Engineer: Which surface does this nanobody cover on its target, RNA polymerase subunit sigma-54 from the Bacteroidota/Chlorobiota group?

The target sequence, possibly a single domain: MSRLRLLVFLLVSLLWLQEAPAQPAGRTLGVGGQVGAPAGVTFKLYRPGTSPLPGYRPDALSVLASWDLGDAFHLHAHLVRERPIPDSPLNYYLGPGAVLGIEGDGLGLGVGGLFGVNFFRERFEVFLELAPRLNLLPATRGHLDAGVGLRYYL

The starting nanobody: QVQLVESGGGSVQAGGSLRLSCAASGVTPSTIRMGWFRQAPGKQREFVAAISLEFGITYYADSVKGRFTITRDNAKNTMYLQMDSLKPEDTAVYYCNALRLSGFSSAEQYWGQGTQVTVSS

This is the structural model for those sequences.
Amino acid sequence: MSRLRLLVFLLVSLLWLQEAPAQPAGRTLGVGGQVGAPAGVTFKLYRPGTSPLPGYRPDALSVLASWDLGDAFHLHAHLVRERPIPDSPLNYYLGPGAVLGIEGDGLGLGVGGLFGVNFFRERFEVFLELAPRLNLLPATRGHLDAGVGLRYYL
Amino acid sequence: QVQLVESGGGSVQAGGSLRLSCAASGVTPSTIRMGWFRQAPGKQREFVAAISLEFGITYYADSVKGRFTITRDNAKNTMYLQMDSLKPEDTAVYYCNALRLSGFSSAEQYWGQGTQVTVSS
Repeated sequence: MSRLRLLVFLLVSLLWLQEAPAQPAGRTLGVGGQVGAPAGVTFKLYRPGTSPLPGYRPDALSVLASWDLGDAFHLHAHLVRERPIPDSPLNYYLGPGAVLGIEGDGLGLGVGGLFGVNFFRERFEVFLELAPRLNLLPATRGHLDAGVGLRYYL
Repeated sequence: QVQLVESGGGSVQAGGSLRLSCAASGVTPSTIRMGWFRQAPGKQREFVAAISLEFGITYYADSVKGRFTITRDNAKNTMYLQMDSLKPEDTAVYYCNALRLSGFSSAEQYWGQGTQVTVSS
């Protein structure tokens, strides 16, 4: 199965796992774009519940799919908890996650965290994110991702 | 701007080894790949090896696979190409290359001045 077909299958599967929790305007899935390092297409699914981390109850799954002009594809996924910032229209969110990189014949894997600040207005979310990580394969190396973007909630 | 300076070229007999260095300055987080290309007289510039800066994934042309090894020292912003079991057909000017993403979907390439490698039989 091609890498694109696998990605589409995974994204569609995530959509079918939706429950209807209380979220911005009752909508649970945001789709949008990010610019920065990296840039790409982002998805955020507000679904409180199960995680592979015992005792951790995330509020949302944040996904970023990134590719460059060459043949590199990176998939980022983080399970975040989101809280309002007191006396502010802003919220912050943070949580652990992983990055999978597919570059030509090679595969990269990293683990790390995501910290973000966002603002909601109607169906739109504007956000700023920082994501430190430790790349583990093929070699151990620290890396910092950062970006700004926009999501529209369906 | 990314600036690249090669060193380590020279002459060796077939079967010998050389190590090329590429010192990079002005490297930014948007610099995603560094590598080596070579150009023999009268021939087109061809890919030799590359390393991704994010994950350290390495790429090699079939003609050098198993003989050449690319590595990078992140602290010194220096990339190395260890060339073993050299053949006369490896004779060329070797260019250091860096690829930097700029803007939303644009990419820029930066090149060094080149270093001569000569392999005599």

Analyst: Mostly strands and their adjoining loops, mixing glycines, hydrophobic side chains and charges. All structures here are computed, and each effect on binding is a model's judgement of the interface, not a measurement. Numbering is sequential along each chain, with no antibody scheme.

Engineer: The starting design is our incumbent. What does S52D/L101Q, in CDR2 and CDR3, do?

Analyst: The modelled interaction gets weaker. Neither the incumbent nor this mutant is placed reliably on the target, so contacts cannot explain why.

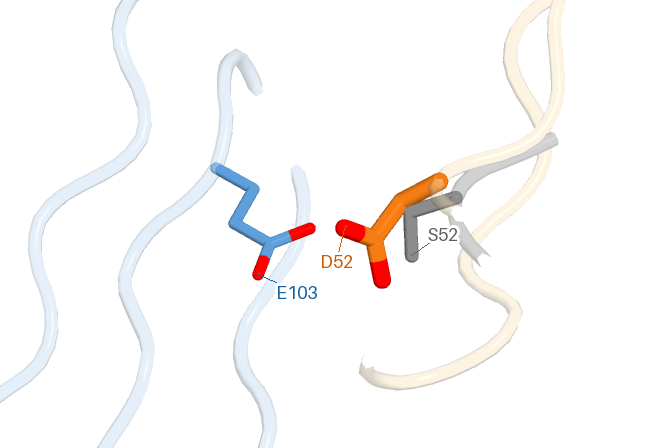
S52D near target Glu103, with the old side chain gray, the new one orange and the target blue. Each close-up shows one of several predicted models, with close polar atoms joined by dashes; a bond that most other predictions lack is treated as absent in the text.

Engineer: And F55R, in CDR2?

Analyst: A predicted loss. An aromatic ring gives way to a positive charge, but both placements are too uncertain to interpret.

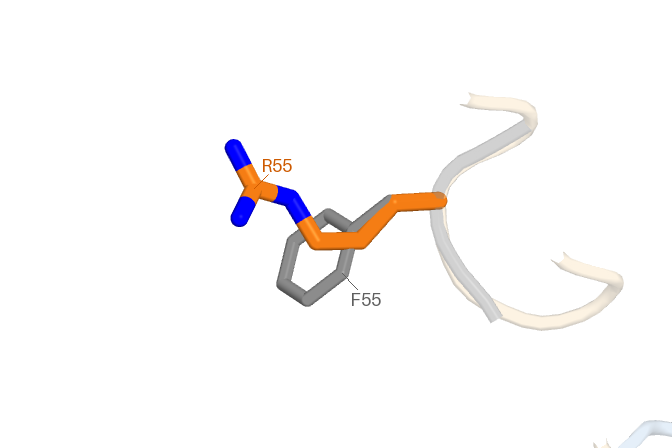
F55R, with the old binder laid onto the new pose and no target residue close enough to draw.

Engineer: What about I32Q/S52A, in CDR1 and CDR2?

Analyst: It is predicted to be damaging. Again there is no trustworthy pose to explain it, and the starting design stays.

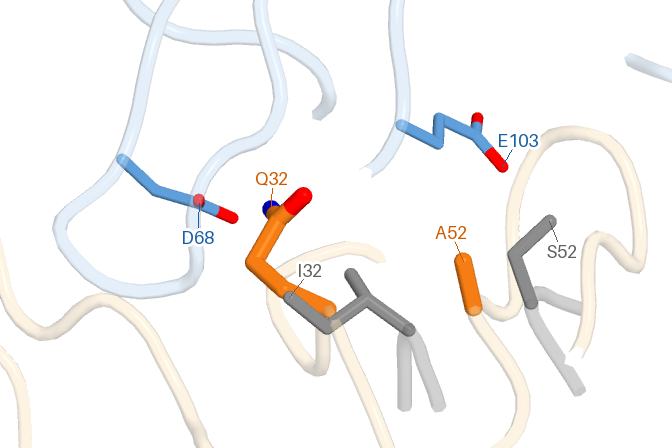
I32Q/S52A with target Asp68 and Glu103.

Engineer: How does I32R/S105G, in CDR1 and CDR3, fare?

Analyst: A predicted gain, making it the incumbent. A credible pose emerges, in which binder Arg32 forms a salt bridge with target Asp68 and a hydrogen bond with target His74. Binder Gly105 only grazes target Ala39. Charge pairing is a plausible cause, though the mutations are not tested separately.

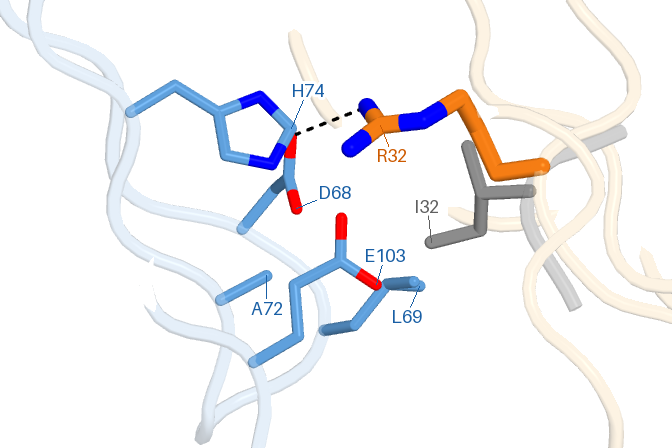
I32R with target Asp68, Leu69, Ala72, His74 and Glu103.

Engineer: What happens with F55L/L99V, in CDR2 and CDR3?

Analyst: The modelled interaction gets much weaker. Binder Phe55 lies against target His74, Gly101, Gly108, Leu109 and Asn135, while binder Leu99 meets target Leu69. With both shrunk, the pose becomes uncertain. Glycines leave room for a broad ring that leucine may not fill, but either mutation could be responsible.

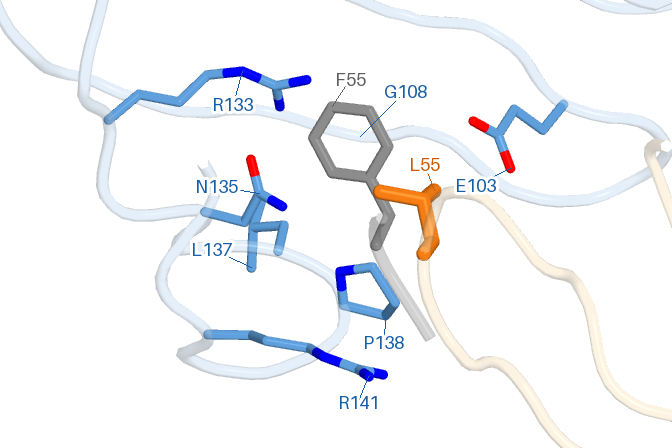
F55L amid target residues including Gly108, Arg133 and Asn135.

Engineer: And I57P, in CDR2?

Analyst: A large predicted loss. Binder Ile57 rests against target Glu103, Gly106, Leu107 and Pro138, whereas the mutant has no dependable placement. Proline probably sacrifices that fit and may distort the backbone.

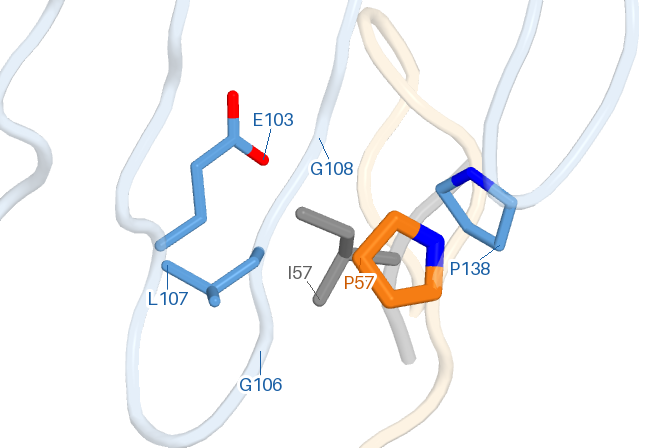
I57P with target Glu103, Gly106, Leu107, Gly108 and Pro138.

Engineer: What about the CDR2 pair E54I/F55L?

Analyst: It is predicted to be severely damaging. Although near the target's acidic Glu103 and Asp145, binder Glu54 makes a salt bridge with target Arg133 and a backbone hydrogen bond with target Asn135. Removing its charge along with the neighbouring ring leaves no reliable pose, and their shares cannot be separated.

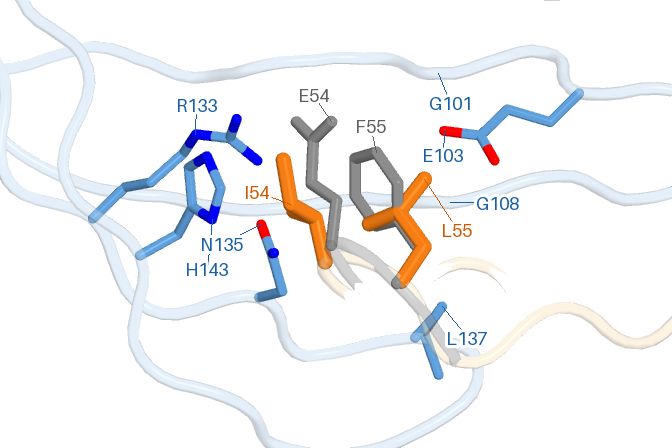
E54I/F55L laid onto the earlier design's pose, with target residues including Glu103, Arg133 and Asn135.

Engineer: And S30R/E54L, in CDR1 and CDR2?

Analyst: The modelled interaction weakens. Binder Ser30 has no consistent partner to lose, while leucine at 54 cannot pair with the charge of target Arg133. That may matter, but the mutant's placement is uncertain and the added arginine could contribute.

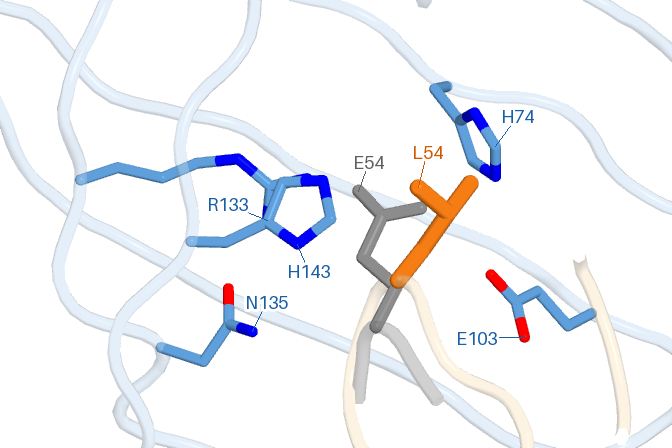
E54L with target His74, Glu103, Arg133, Asn135 and His143.

Engineer: What does S102L do in CDR3?

Analyst: It is predicted to be tolerated, with no real change, so the incumbent stays. Binder Ser102 just brushes target Gly36, and leucine finds no lasting partner. Elsewhere, binder Phe104 gains contact with target Gly40, while binder Gly103 loses a backbone hydrogen bond to target Gly36.

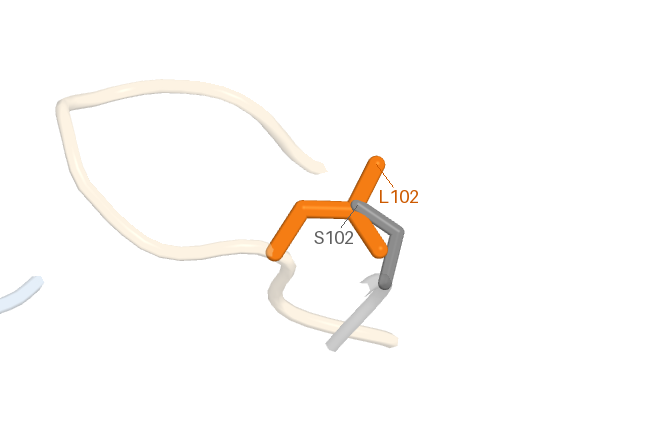
S102L, with no target residue close enough to draw.

Engineer: How about G56D, in CDR2?

Analyst: The modelled interaction gets stronger, and this mutant becomes the incumbent. Glycine only skims target Pro138 and Arg141, whereas aspartate settles against Arg141 in a salt bridge, the likely reason. Its neighbours adjust too: binder Glu54 gains a hydrogen bond to target His143 and no longer sits near the like charge of target Glu103, and binder Phe55 reaches target Val99.

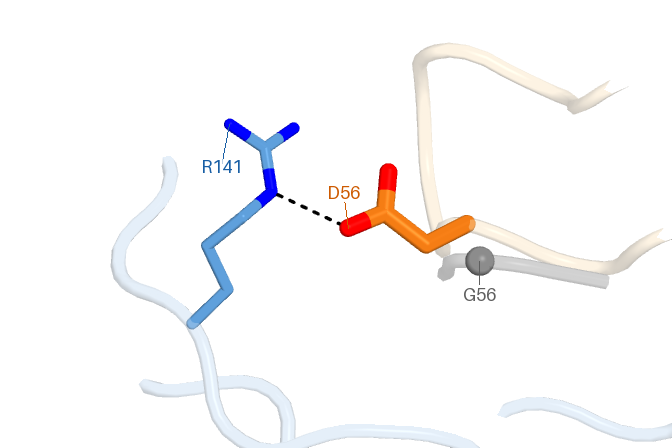
G56D with target Arg141.

Engineer: And S30V/L101S, in CDR1 and CDR3?

Analyst: The pair is predicted to be advantageous and is carried forward. Binder Leu101 leans on target Asp68 and Leu69; serine instead hydrogen-bonds to that aspartate. Binder Val30 adds light contact with target Gly36 and Ala37, and binder Phe104 now meets target Ala39. A hydroxyl plausibly suits the carboxylate better than leucine does, but neither mutation can be credited alone.

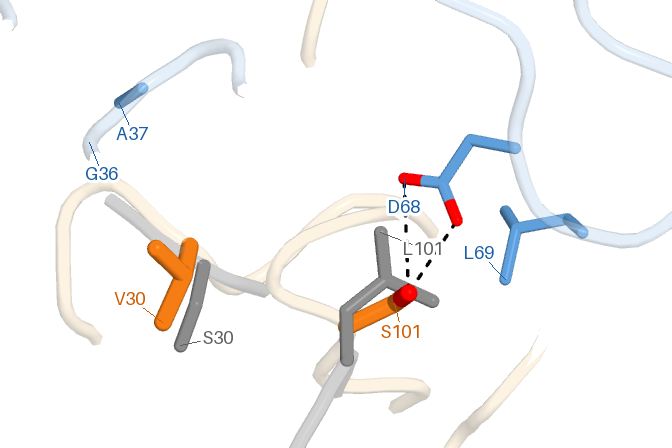
S30V/L101S with target Gly36, Ala37, Asp68 and Leu69.

Engineer: What does R33N do in CDR1?

Analyst: It brings a predicted loss. Binder Arg33 lies along target Leu69 and forms a salt bridge with target Asp71. The shorter, neutral asparagine keeps neither contact. New hydrogen bonds from binder Arg32 to target Ser66 and His74 apparently fail to compensate.

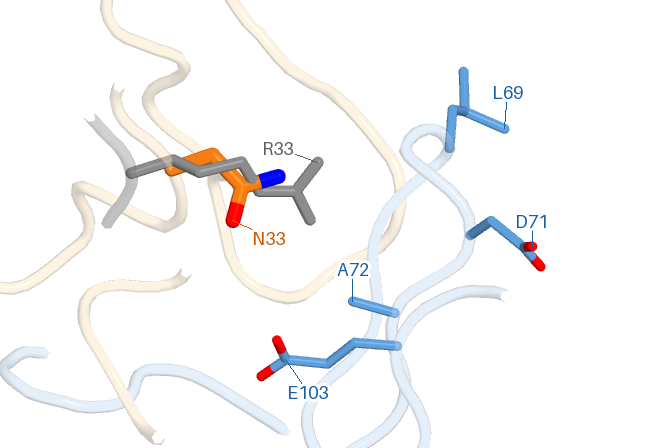
R33N with target Leu69, Asp71, Ala72 and Glu103.

Engineer: And F55H, in CDR2?

Analyst: The modelled interaction becomes far weaker. Binder Phe55 covers a patch including target Val99, Gly101, Gly108 and Leu109, and with histidine the nanobody cannot be placed reliably. A smaller, more polar ring probably suits that surface poorly.

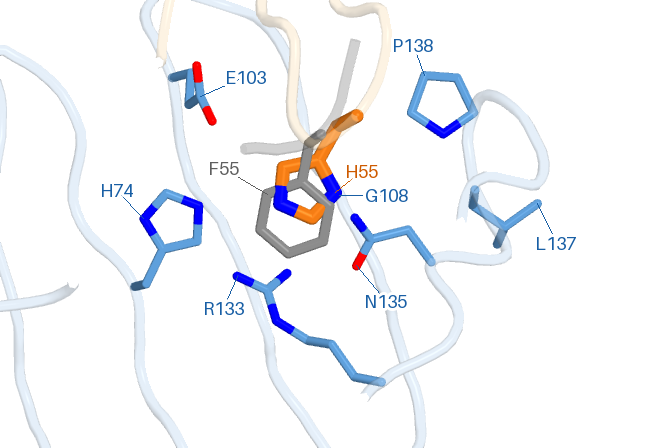
F55H amid target residues including His74, Gly108, Arg133 and Asn135.

Engineer: What about R32P/F55Y, in CDR1 and CDR2?

Analyst: A large predicted loss. Binder Pro32 touches target Asp68 and Leu69 but cannot keep the salt bridge. Binder Tyr55 hydrogen-bonds to target His74, yet loses phenylalanine's contacts with target Val99, Gly101, Leu109 and Arg133. The missing charge, the altered ring fit or both could be responsible.

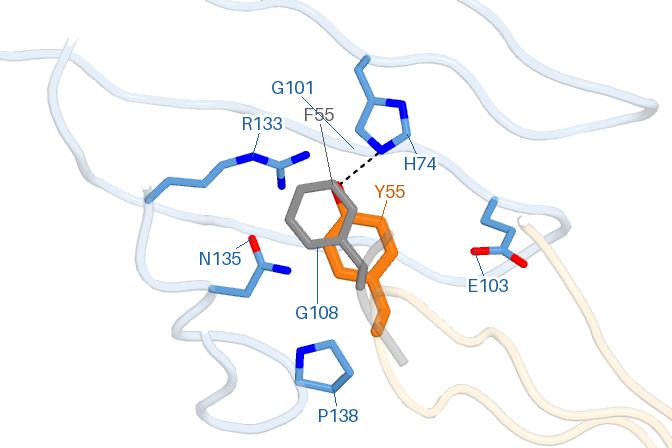
F55Y amid target residues including His74, Gly108, Asn135 and Pro138.

Engineer: How does R33H/G103M, in CDR1 and CDR3, fare?

Analyst: It is predicted to be highly damaging. Binder His33 lacks arginine's bridge to target Asp71. Binder Met103 presses against target Val35 and Ala39, where glycine makes only glancing contacts, and target Asp68 loses its bonds to binder Arg32 and Ser101. The added bulk may displace the loops, though the histidine confounds that reading.

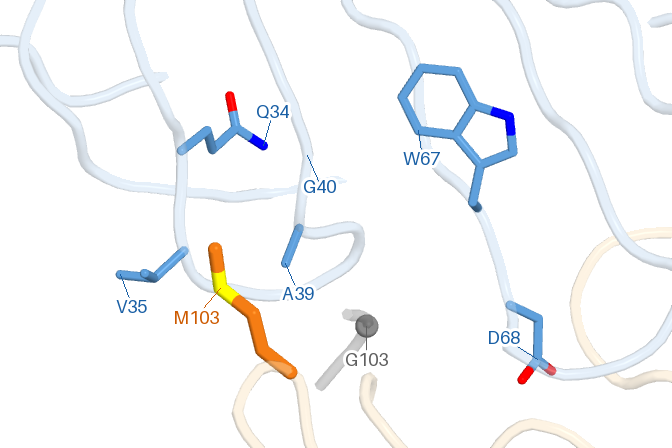
G103M amid target residues including Val35, Ala39, Trp67 and Asp68.

Engineer: Which design comes out best overall?

Analyst: The one carrying S30V/I32R/G56D/L101S/S105G. Its modelled interaction is far stronger than the starting design's, with moderate confidence in the interface.

Its sequence: QVQLVESGGGSVQAGGSLRLSCAASGVTPVTRRMGWFRQAPGKQREFVAAISLEFDITYYADSVKGRFTITRDNAKNTMYLQMDSLKPEDTAVYYCNALRSSGFGSAEQYWGQGTQVTVSS

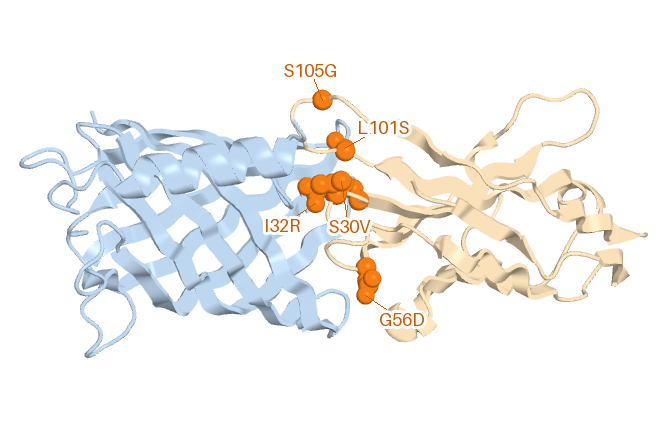
The final complex, with the target pale blue, the binder pale orange and side chains that differ from the start as orange spheres.

Engineer: So what does this target want from a binder?

Analyst: The predictions favor a hydrophobic CDR2 anchor flanked by complementary charges. The anchor is binder Phe55, over the target's glycine-rich strands, with binder Ile57 against target Leu107 and Pro138. Around it, they favor arginines at binder positions 32 and 33 for target Asp68 and Asp71, and acidic side chains at binder positions 54 and 56 for target Arg133 and Arg141. A small hydrogen-bond donor at binder position 101 also appears to suit target Asp68.

Single mutations support the choices at 33, 55, 56 and 57, while those at 32, 54 and 101 rest on paired changes. The predictions argue against removing those charges, putting proline at 57, or replacing binder Phe55, even with another ring.